# Design review: a nanobody against a bacterial demethylase

Target, a bacterial demethylase or one domain of it: MNKSLSDDWRRHGQEKYLKGAKLIARDYNPYKPGWDHDHCAFCGDTFSMNEGDIKQGYSTIDSYYWICNQCYDDFKDEFEWQIEDMKE

Starting nanobody (VHH): EVQLVESGGGLVKPGGSLRLSCAASGFTISDVIMAWFRQAPGKEREFVSAIARDGYTMFADSVKGRFTISRDNAKNSLYLQMNSLRAEDTAVYYCAALESTYYGTYRSREFQYWGQGTLVTVSS

Backbone model:
Amino acid sequence: MNKSLSDDWRRHGQEKYLKGAKLIARDYNPYKPGWDHDHCAFCGDTFSMNEGDIKQGYSTIDSYYWICNQCYDDFKDEFEWQIEDMKE
Amino acid sequence: EVQLVESGGGLVKPGGSLRLSCAASGFTISDVIMAWFRQAPGKEREFVSAIARDGYTMFADSVKGRFTISRDNAKNSLYLQMNSLRAEDTAVYYCAALESTYYGTYRSREFQYWGQGTLVTVSS
Repeated sequence: MNKSLSDDWRRHGQEKYLKGAKLIARDYNPYKPGWDHDHCAFCGDTFSMNEGDIKQGYSTIDSYYWICNQCYDDFKDEFEWQIEDMKE
Repeated sequence: EVQLVESGGGLVKPGGSLRLSCAASGFTISDVIMAWFRQAPGKEREFVSAIARDGYTMFADSVKGRFTISRDNAKNSLYLQMNSLRAEDTAVYYCAALESTYYGTYRSREFQYWGQGTLVTVSS
């Protein structure tokens, strides 16, 4: 018997807000002033400018949600993500 | 040598509480993602909760609002506080560690280190 949808520990309801989302591949930038870190929406790993943290990945257009490269590759087909070019 | 040793399991009535502990050795728990999983008889192992390197916490929907996860970096220990326990929470609970890396061969979403488990039984 193969794994159910619950077998991947990273799934916990993200389809409600990330399925079909438009994402930008980019260097980490905080969502707004005073915001100095974010977490991958799936695995919880840390984006920040601090040593040892993730410096690049994928974000929603508004940079509120972040997804690390590993989780992007693992979930992109399931979540039907669309990559957008950054505007000039 | 990496070791994870769980303790604190036992028999508790529905609505009760238990606190599980996981003593880690061979690595620093704040350098990795730490988690709790559980496996009920006849079922697949399922995710319960995780805590990231900077303290960010994650929970399975089935335990959200009832369980909390914490760690004591000075004792190199992970904890799971379980409140409002239900019969469906009966399981062997496992402590696990995931080394987070974006270099080399480690890109797995599978936890690499596991404890032997501690049994929690919720029964009248």

Residues are numbered sequentially along each chain, not by an antibody scheme. The structures and binding outcomes here all come from computational prediction, and none is measured.

The site includes a target loop bearing W9, R10 and H12, a stretch from H39 through C43 and G44 to D45 and T46, and a helix presenting Q70 and D74. In the starting model, binder F37, F47, M58, L98 and F111 gather around target W9. In the binder's CDR2, D54 and Y56 meet target H39, while its CDR3 reaches target R10, D45, Q70 and D74. Each candidate is compared with the parent, meaning the best design up to that point.

## CDR3 at target D45 and Q70

Applied to the starting design, S100Y/Y106R is predicted to favor binding. Binder Y100 keeps the hydrogen bond that serine makes to target D45 and also rests against that residue. Binder Y106 has no stable partner, whereas R106 lies against target Q70. Elsewhere, binder F47 gains contact with target H12, and binder R53 loses its salt bridges to target D45 and D53. The added packing may outweigh those losses, though neither mutation can be credited alone. This candidate becomes the parent.

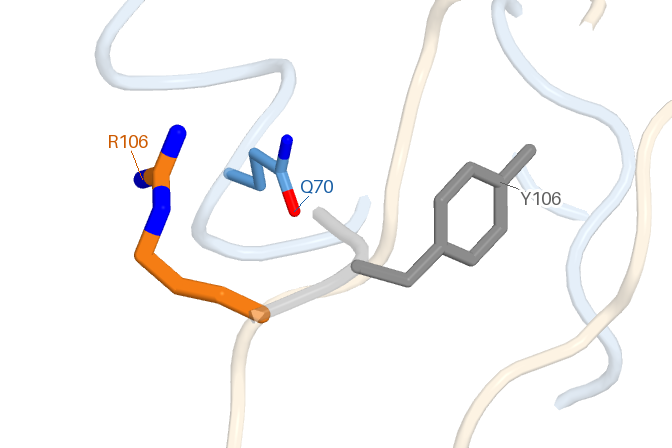
Y106R beside target Q70, with the old binder laid onto the new pose; in close-ups the old side chain is gray, the new one orange and target residues blue. Here and below, any dashes link polar atoms that lie close in one sampled model; some don't hold up in repeat predictions, and the text doesn't count them.

## CDR2 and CDR3 around target W9, H12 and H39

For Y56T/L98V, predicted binding deteriorates sharply relative to the parent. In the parent, binder Y56 covers target H39 and G44, and binder L98 only grazes target W9. The candidate cannot be placed reliably, so its contacts are unknown. Threonine is too small to replace a ring lying over a histidine and a glycine, which is a plausible cause, but the shorter side chain at 98 may contribute too.

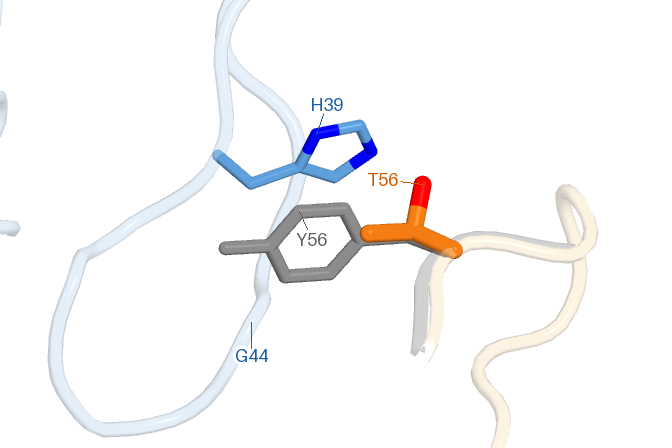
Y56T with target H39 and G44, the variant laid onto the parent's pose.

Predicted affinity following M58V/R106S turns out far lower. The parent's M58 sits against target H12 and G44, and its R106 against target Q70. Both replacements are shorter, and no dependable binding arrangement emerges. Losing reach at two separate parts of the site could explain this, although the effects cannot be separated. The parent stays.

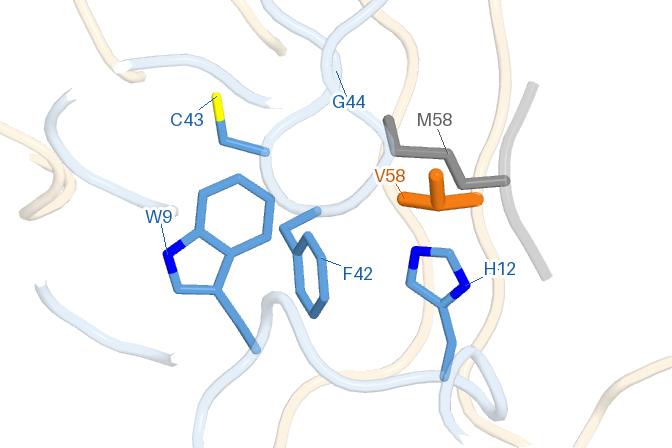
M58V among target W9, H12, F42, C43 and G44.

Set against the parent, the F59Y variant is indistinguishable in modelled binding. Either ring at this CDR2 position makes only glancing contact with target H12, so the added hydroxyl appears to have nothing to engage. The mutation is not kept.

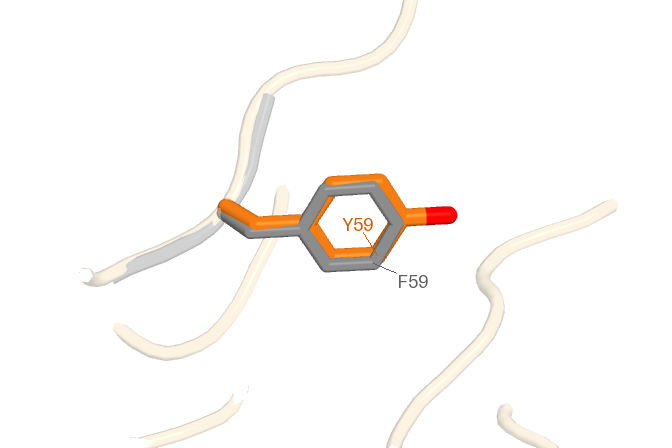
F59Y, with no target residue near enough to be drawn.

Applied to the parent, M58L is predicted to be binding-neutral. Leucine retains the contact with target H12 and gives up the one with G44. Position 58 therefore seems to accept another hydrophobic side chain of similar size, and its contact with target G44 looks dispensable. Methionine remains in the parent.

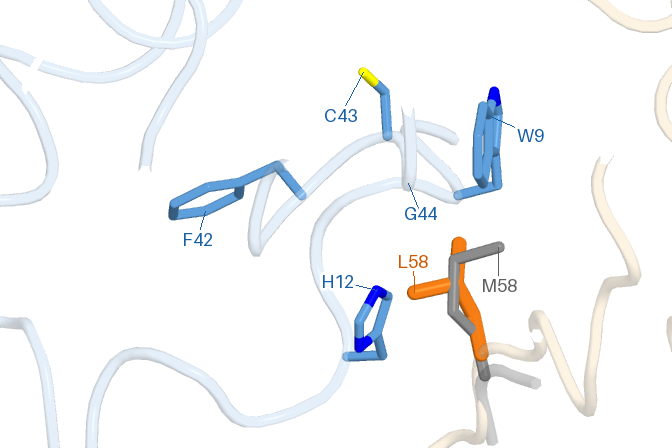
M58L with target W9, H12, F42, C43 and G44.

With R107A/F111M, computed binding deteriorates relative to the parent. Binder R107 lies along target D45, forms a salt bridge with it, and has a backbone hydrogen bond to target Q70. Binder F111 presses on target W9. The candidate yields no trustworthy pose, but alanine cannot supply the charge and methionine lacks the aromatic face. Either loss could matter, and both mutations are dropped.

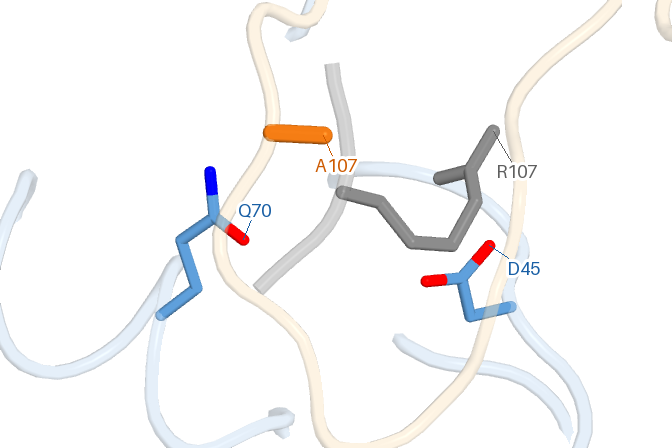
R107A with target D45 and Q70, the variant laid onto the parent's pose.

Expected affinity following Y56F turns out essentially unchanged. Phenylalanine covers target H39 and G44 just as tyrosine does. This single mutation suggests that the ring does the work at binder position 56 and the hydroxyl adds little. The parent keeps Y56.

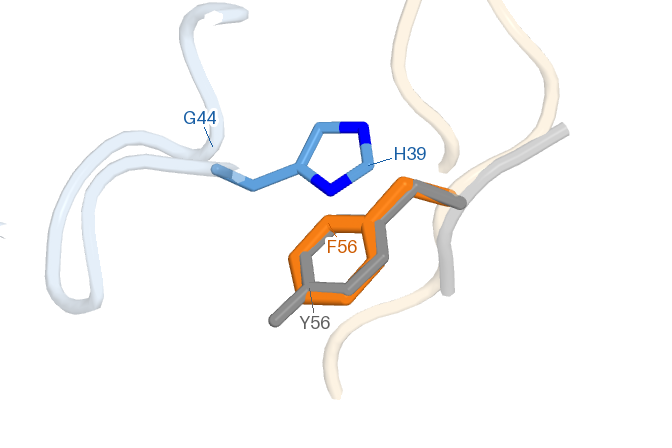
Y56F against target H39 and G44.

The D54R/L98W variant, compared with the parent, has inferior predicted binding. Binder position 54 trades its hydrogen bond to target H39 for contact with target T46 and a salt bridge to target D53. At binder position 98, a light touch on target W9 gives way to packing against target C43.

The binder also shifts. Its R53 gains a salt bridge to target D45, but its M58 leaves target H12, its R106 leaves target Q70, and its D61 loses a salt bridge to target K16. The larger side chains may be making their new contacts at the expense of the overall fit. Neither is kept.

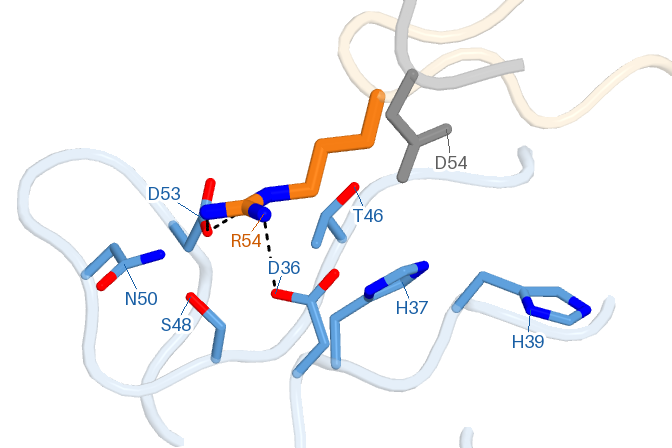
D54R with nearby target residues, including H37, H39, T46 and D53.

Introduced into the parent, F59L is binding-neutral in the prediction. Leucine brushes target H12 as lightly as phenylalanine does. Together with F59Y, this points to binder position 59 lying at the margin of the interface, where even the ring is optional. F59 stays.

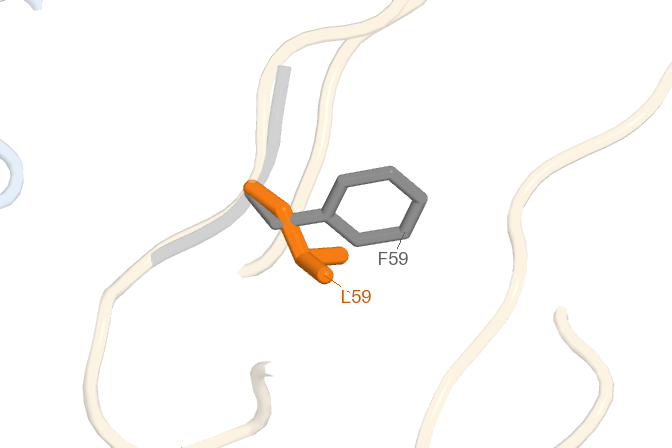
F59L, with no target residue within drawing distance.

For D54W, predicted binding holds at about the parent's level. The hydrogen bond to target H39 disappears, the tryptophan settles against target H37, and binder R53 gains a salt bridge to target D53. These changes may roughly cancel. Bulk alone is evidently tolerated at binder position 54, so size there is not a sufficient explanation for the D54R/L98W result. The parent retains its aspartate.

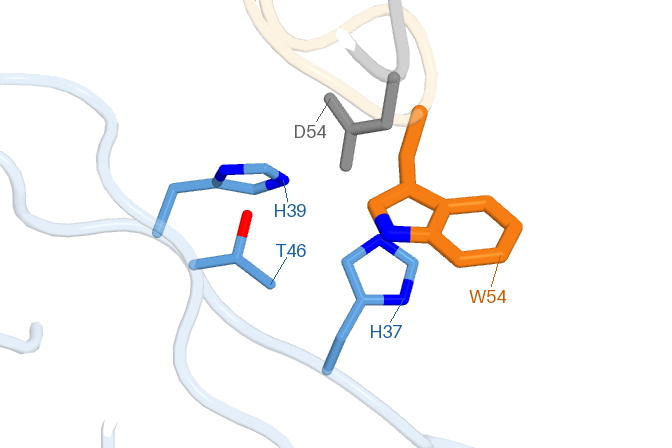
D54W near target H37, H39 and T46.

## CDR3 between target R10, D45 and Q70

Modelled affinity following R106V turns out lower. Arginine lies against target Q70, whereas valine contacts target C43 and D45 and makes a backbone hydrogen bond to D45. The pose moves, and neighboring binder R107 loses both its salt bridge to target D45 and its backbone hydrogen bond to target Q70. The inference is that R106 helps hold the loop where R107 can make those bonds. It is retained.

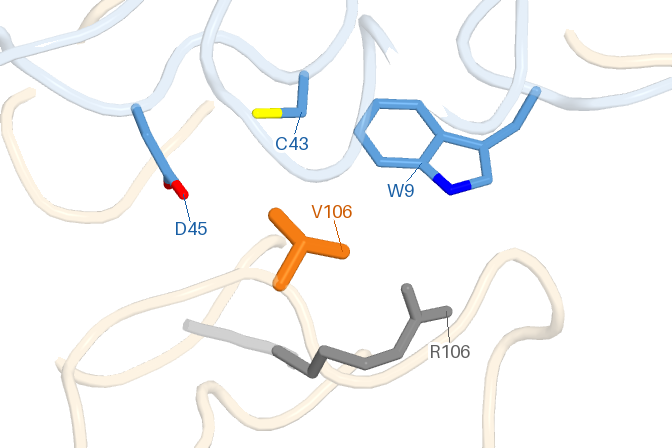
R106V with target W9, C43 and D45, the old binder laid onto the new pose.

Set against the parent, the T105E/R109Y variant shows superior predicted binding. Binder position 105 only skims target Q70, before and after. Binder R109 contacts target R10, which places two positive charges close together. Tyrosine removes that pairing, keeps the R10 contact and the backbone hydrogen bond to target W9, and adds packing against target C43 and Q70. The contacts point toward position 109, but no candidate isolates it from T105E. Both mutations pass into the new parent.

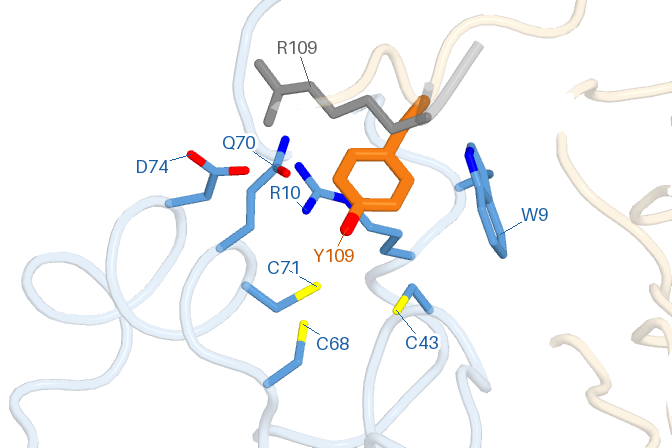
R109Y among target residues including W9, R10, C43, Q70 and D74.

Applied to this parent, Y100R/R107L is predicted to disfavor binding. Binder position 100 exchanges its hydrogen bond to target D45 for a salt bridge. Binder position 107 loses its own salt bridge to that residue while keeping the backbone bond to target Q70. Binder I33 also loses contact with target W9. A positive charge still meets target D45, so the result suggests that its placement, or the packing around it, matters as well. Neither mutation is carried forward.

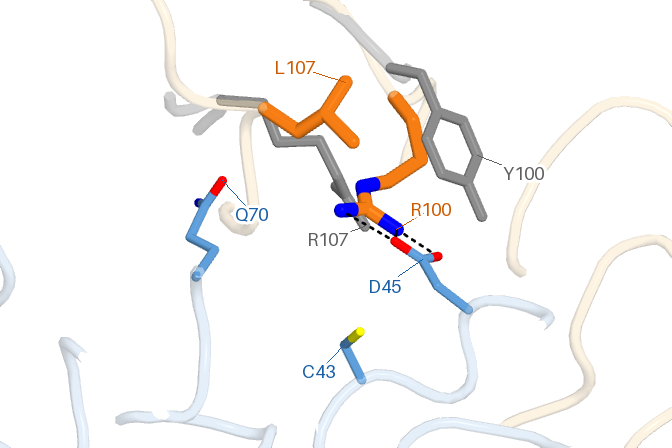
R107L and Y100R with target C43, D45 and Q70.

## The binder loops at target W9, R10 and H39

Computed affinity following I33V/Y56F turns out lower. In the binder's CDR1, I33 touches target W9, while valine, one carbon smaller, makes no lasting contact. Binder F56 preserves the contacts with target H39 and G44. Since Y56F alone is neutral in an earlier parent, I33V is the likelier cause, probably by leaving the target tryptophan less well covered. The parent is unchanged.

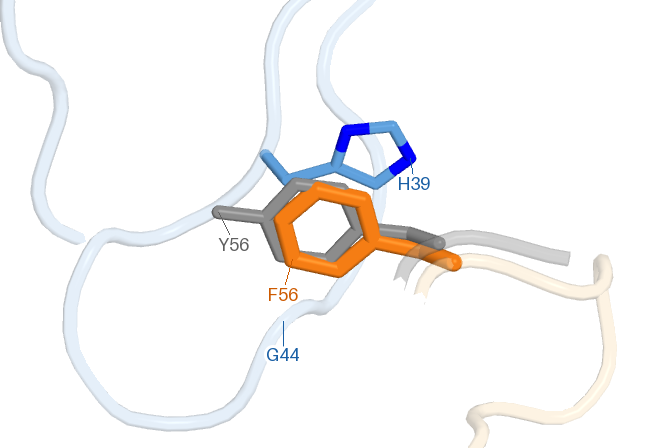
Y56F alongside target H39 and G44.

The E105D/F111R variant, weighed against the parent, is far inferior in predicted binding. The parent's E105 hardly reaches target Q70, while its F111 sits against target W9. No reliable complex is obtained for the candidate. Putting a charged side chain into the hydrophobic cluster around target W9 is the more plausible problem, although a contribution from E105D cannot be excluded. Both are set aside.

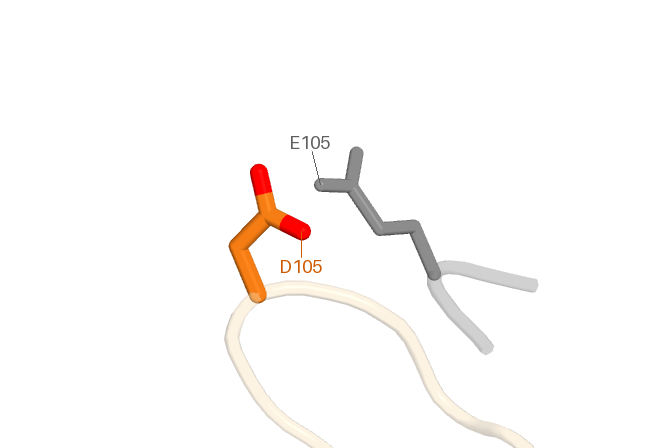
E105D, the variant laid onto the parent's pose, with no target residue near enough to be drawn.

For Y109M, predicted binding improves relative to the parent. Methionine has the same partners as tyrosine: a backbone hydrogen bond to target W9 and packing against target R10, C43 and Q70. The contacts therefore do not explain the gain, though a flexible side chain might fit this surface more closely than a rigid ring. This candidate becomes the parent.

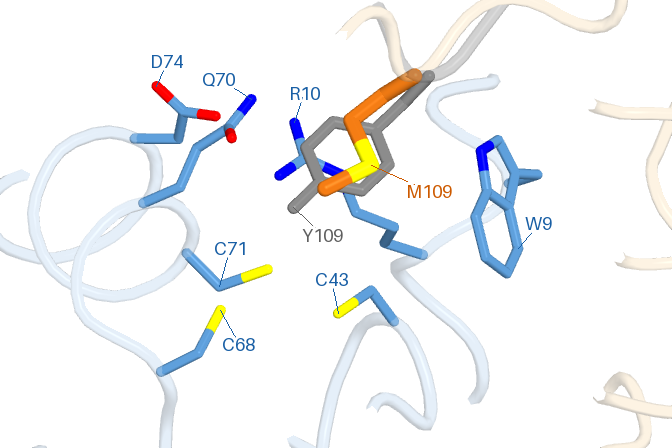
Y109M among target residues including W9, R10, C43 and Q70.

Expected affinity following Y56N/M109V turns out far lower. In the parent, binder Y56 covers target H39 and G44, and binder M109 spans target R10, C43 and Q70. The candidate's placement is too uncertain to read contacts from. Asparagine removes the ring and valine shortens the reach, so either or both may be responsible. Neither is kept.

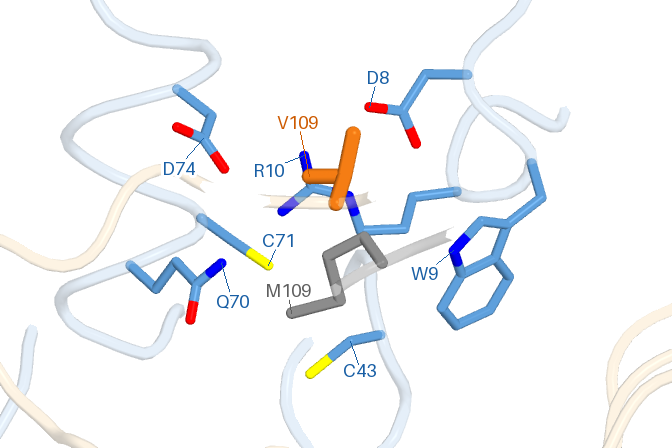
M109V with surrounding target residues, including W9, R10, C43 and Q70.

## The whole interface

The best design overall is the Y109M candidate, which differs from the start by S100Y/T105E/Y106R/R109M. It is predicted to bind far better than the starting nanobody, with moderate confidence in the modelled interface.

Its sequence: EVQLVESGGGLVKPGGSLRLSCAASGFTISDVIMAWFRQAPGKEREFVSAIARDGYTMFADSVKGRFTISRDNAKNSLYLQMNSLRAEDTAVYYCAALEYTYYGERRSMEFQYWGQGTLVTVSS

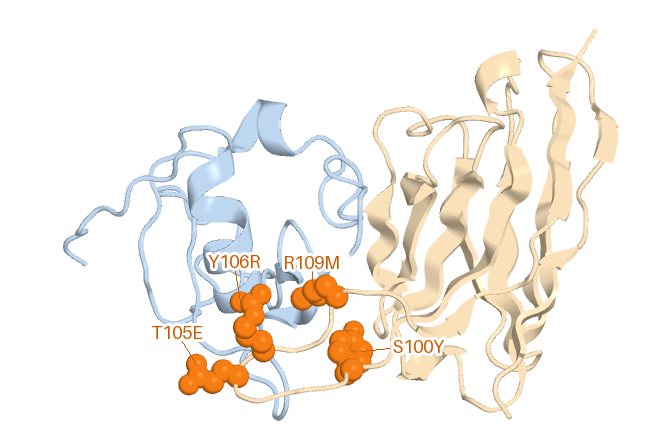
The whole final complex, with the target pale blue, the binder pale orange and the side chains that differ from the start as orange spheres.

The predictions favor a hydrophobic enclosure for target W9, supplied by binder I33, F37, F47, M58, L98 and F111. Leucine serves about as well as methionine at 58. Candidates with valine at 33, 58 or 98, or without the ring at 111, all fare worse, though each carries a second mutation. Over target H39 and G44, the predictions favor an aromatic residue at binder position 56, either tyrosine or phenylalanine.

In CDR3 they favor arginine at both 106 and 107. In the final model, binder R106 contacts target Q70 and forms a salt bridge with target D74, while binder R107 pairs with target D45. At binder position 109, beside target R10, they favor a long, uncharged side chain, with methionine ahead of tyrosine. Binder Y100 and E105 arrive in paired mutations and have no steady contact in the final model, so their individual value is unresolved.

Binder position 59 accepts tyrosine or leucine, and position 54 accepts tryptophan, without predicted gain. The changes to avoid, on these predictions, are shrinking or charging the cluster around target W9, placing a small polar residue at 56, and adding local contacts that pull binder R106 or R107 away from their partners.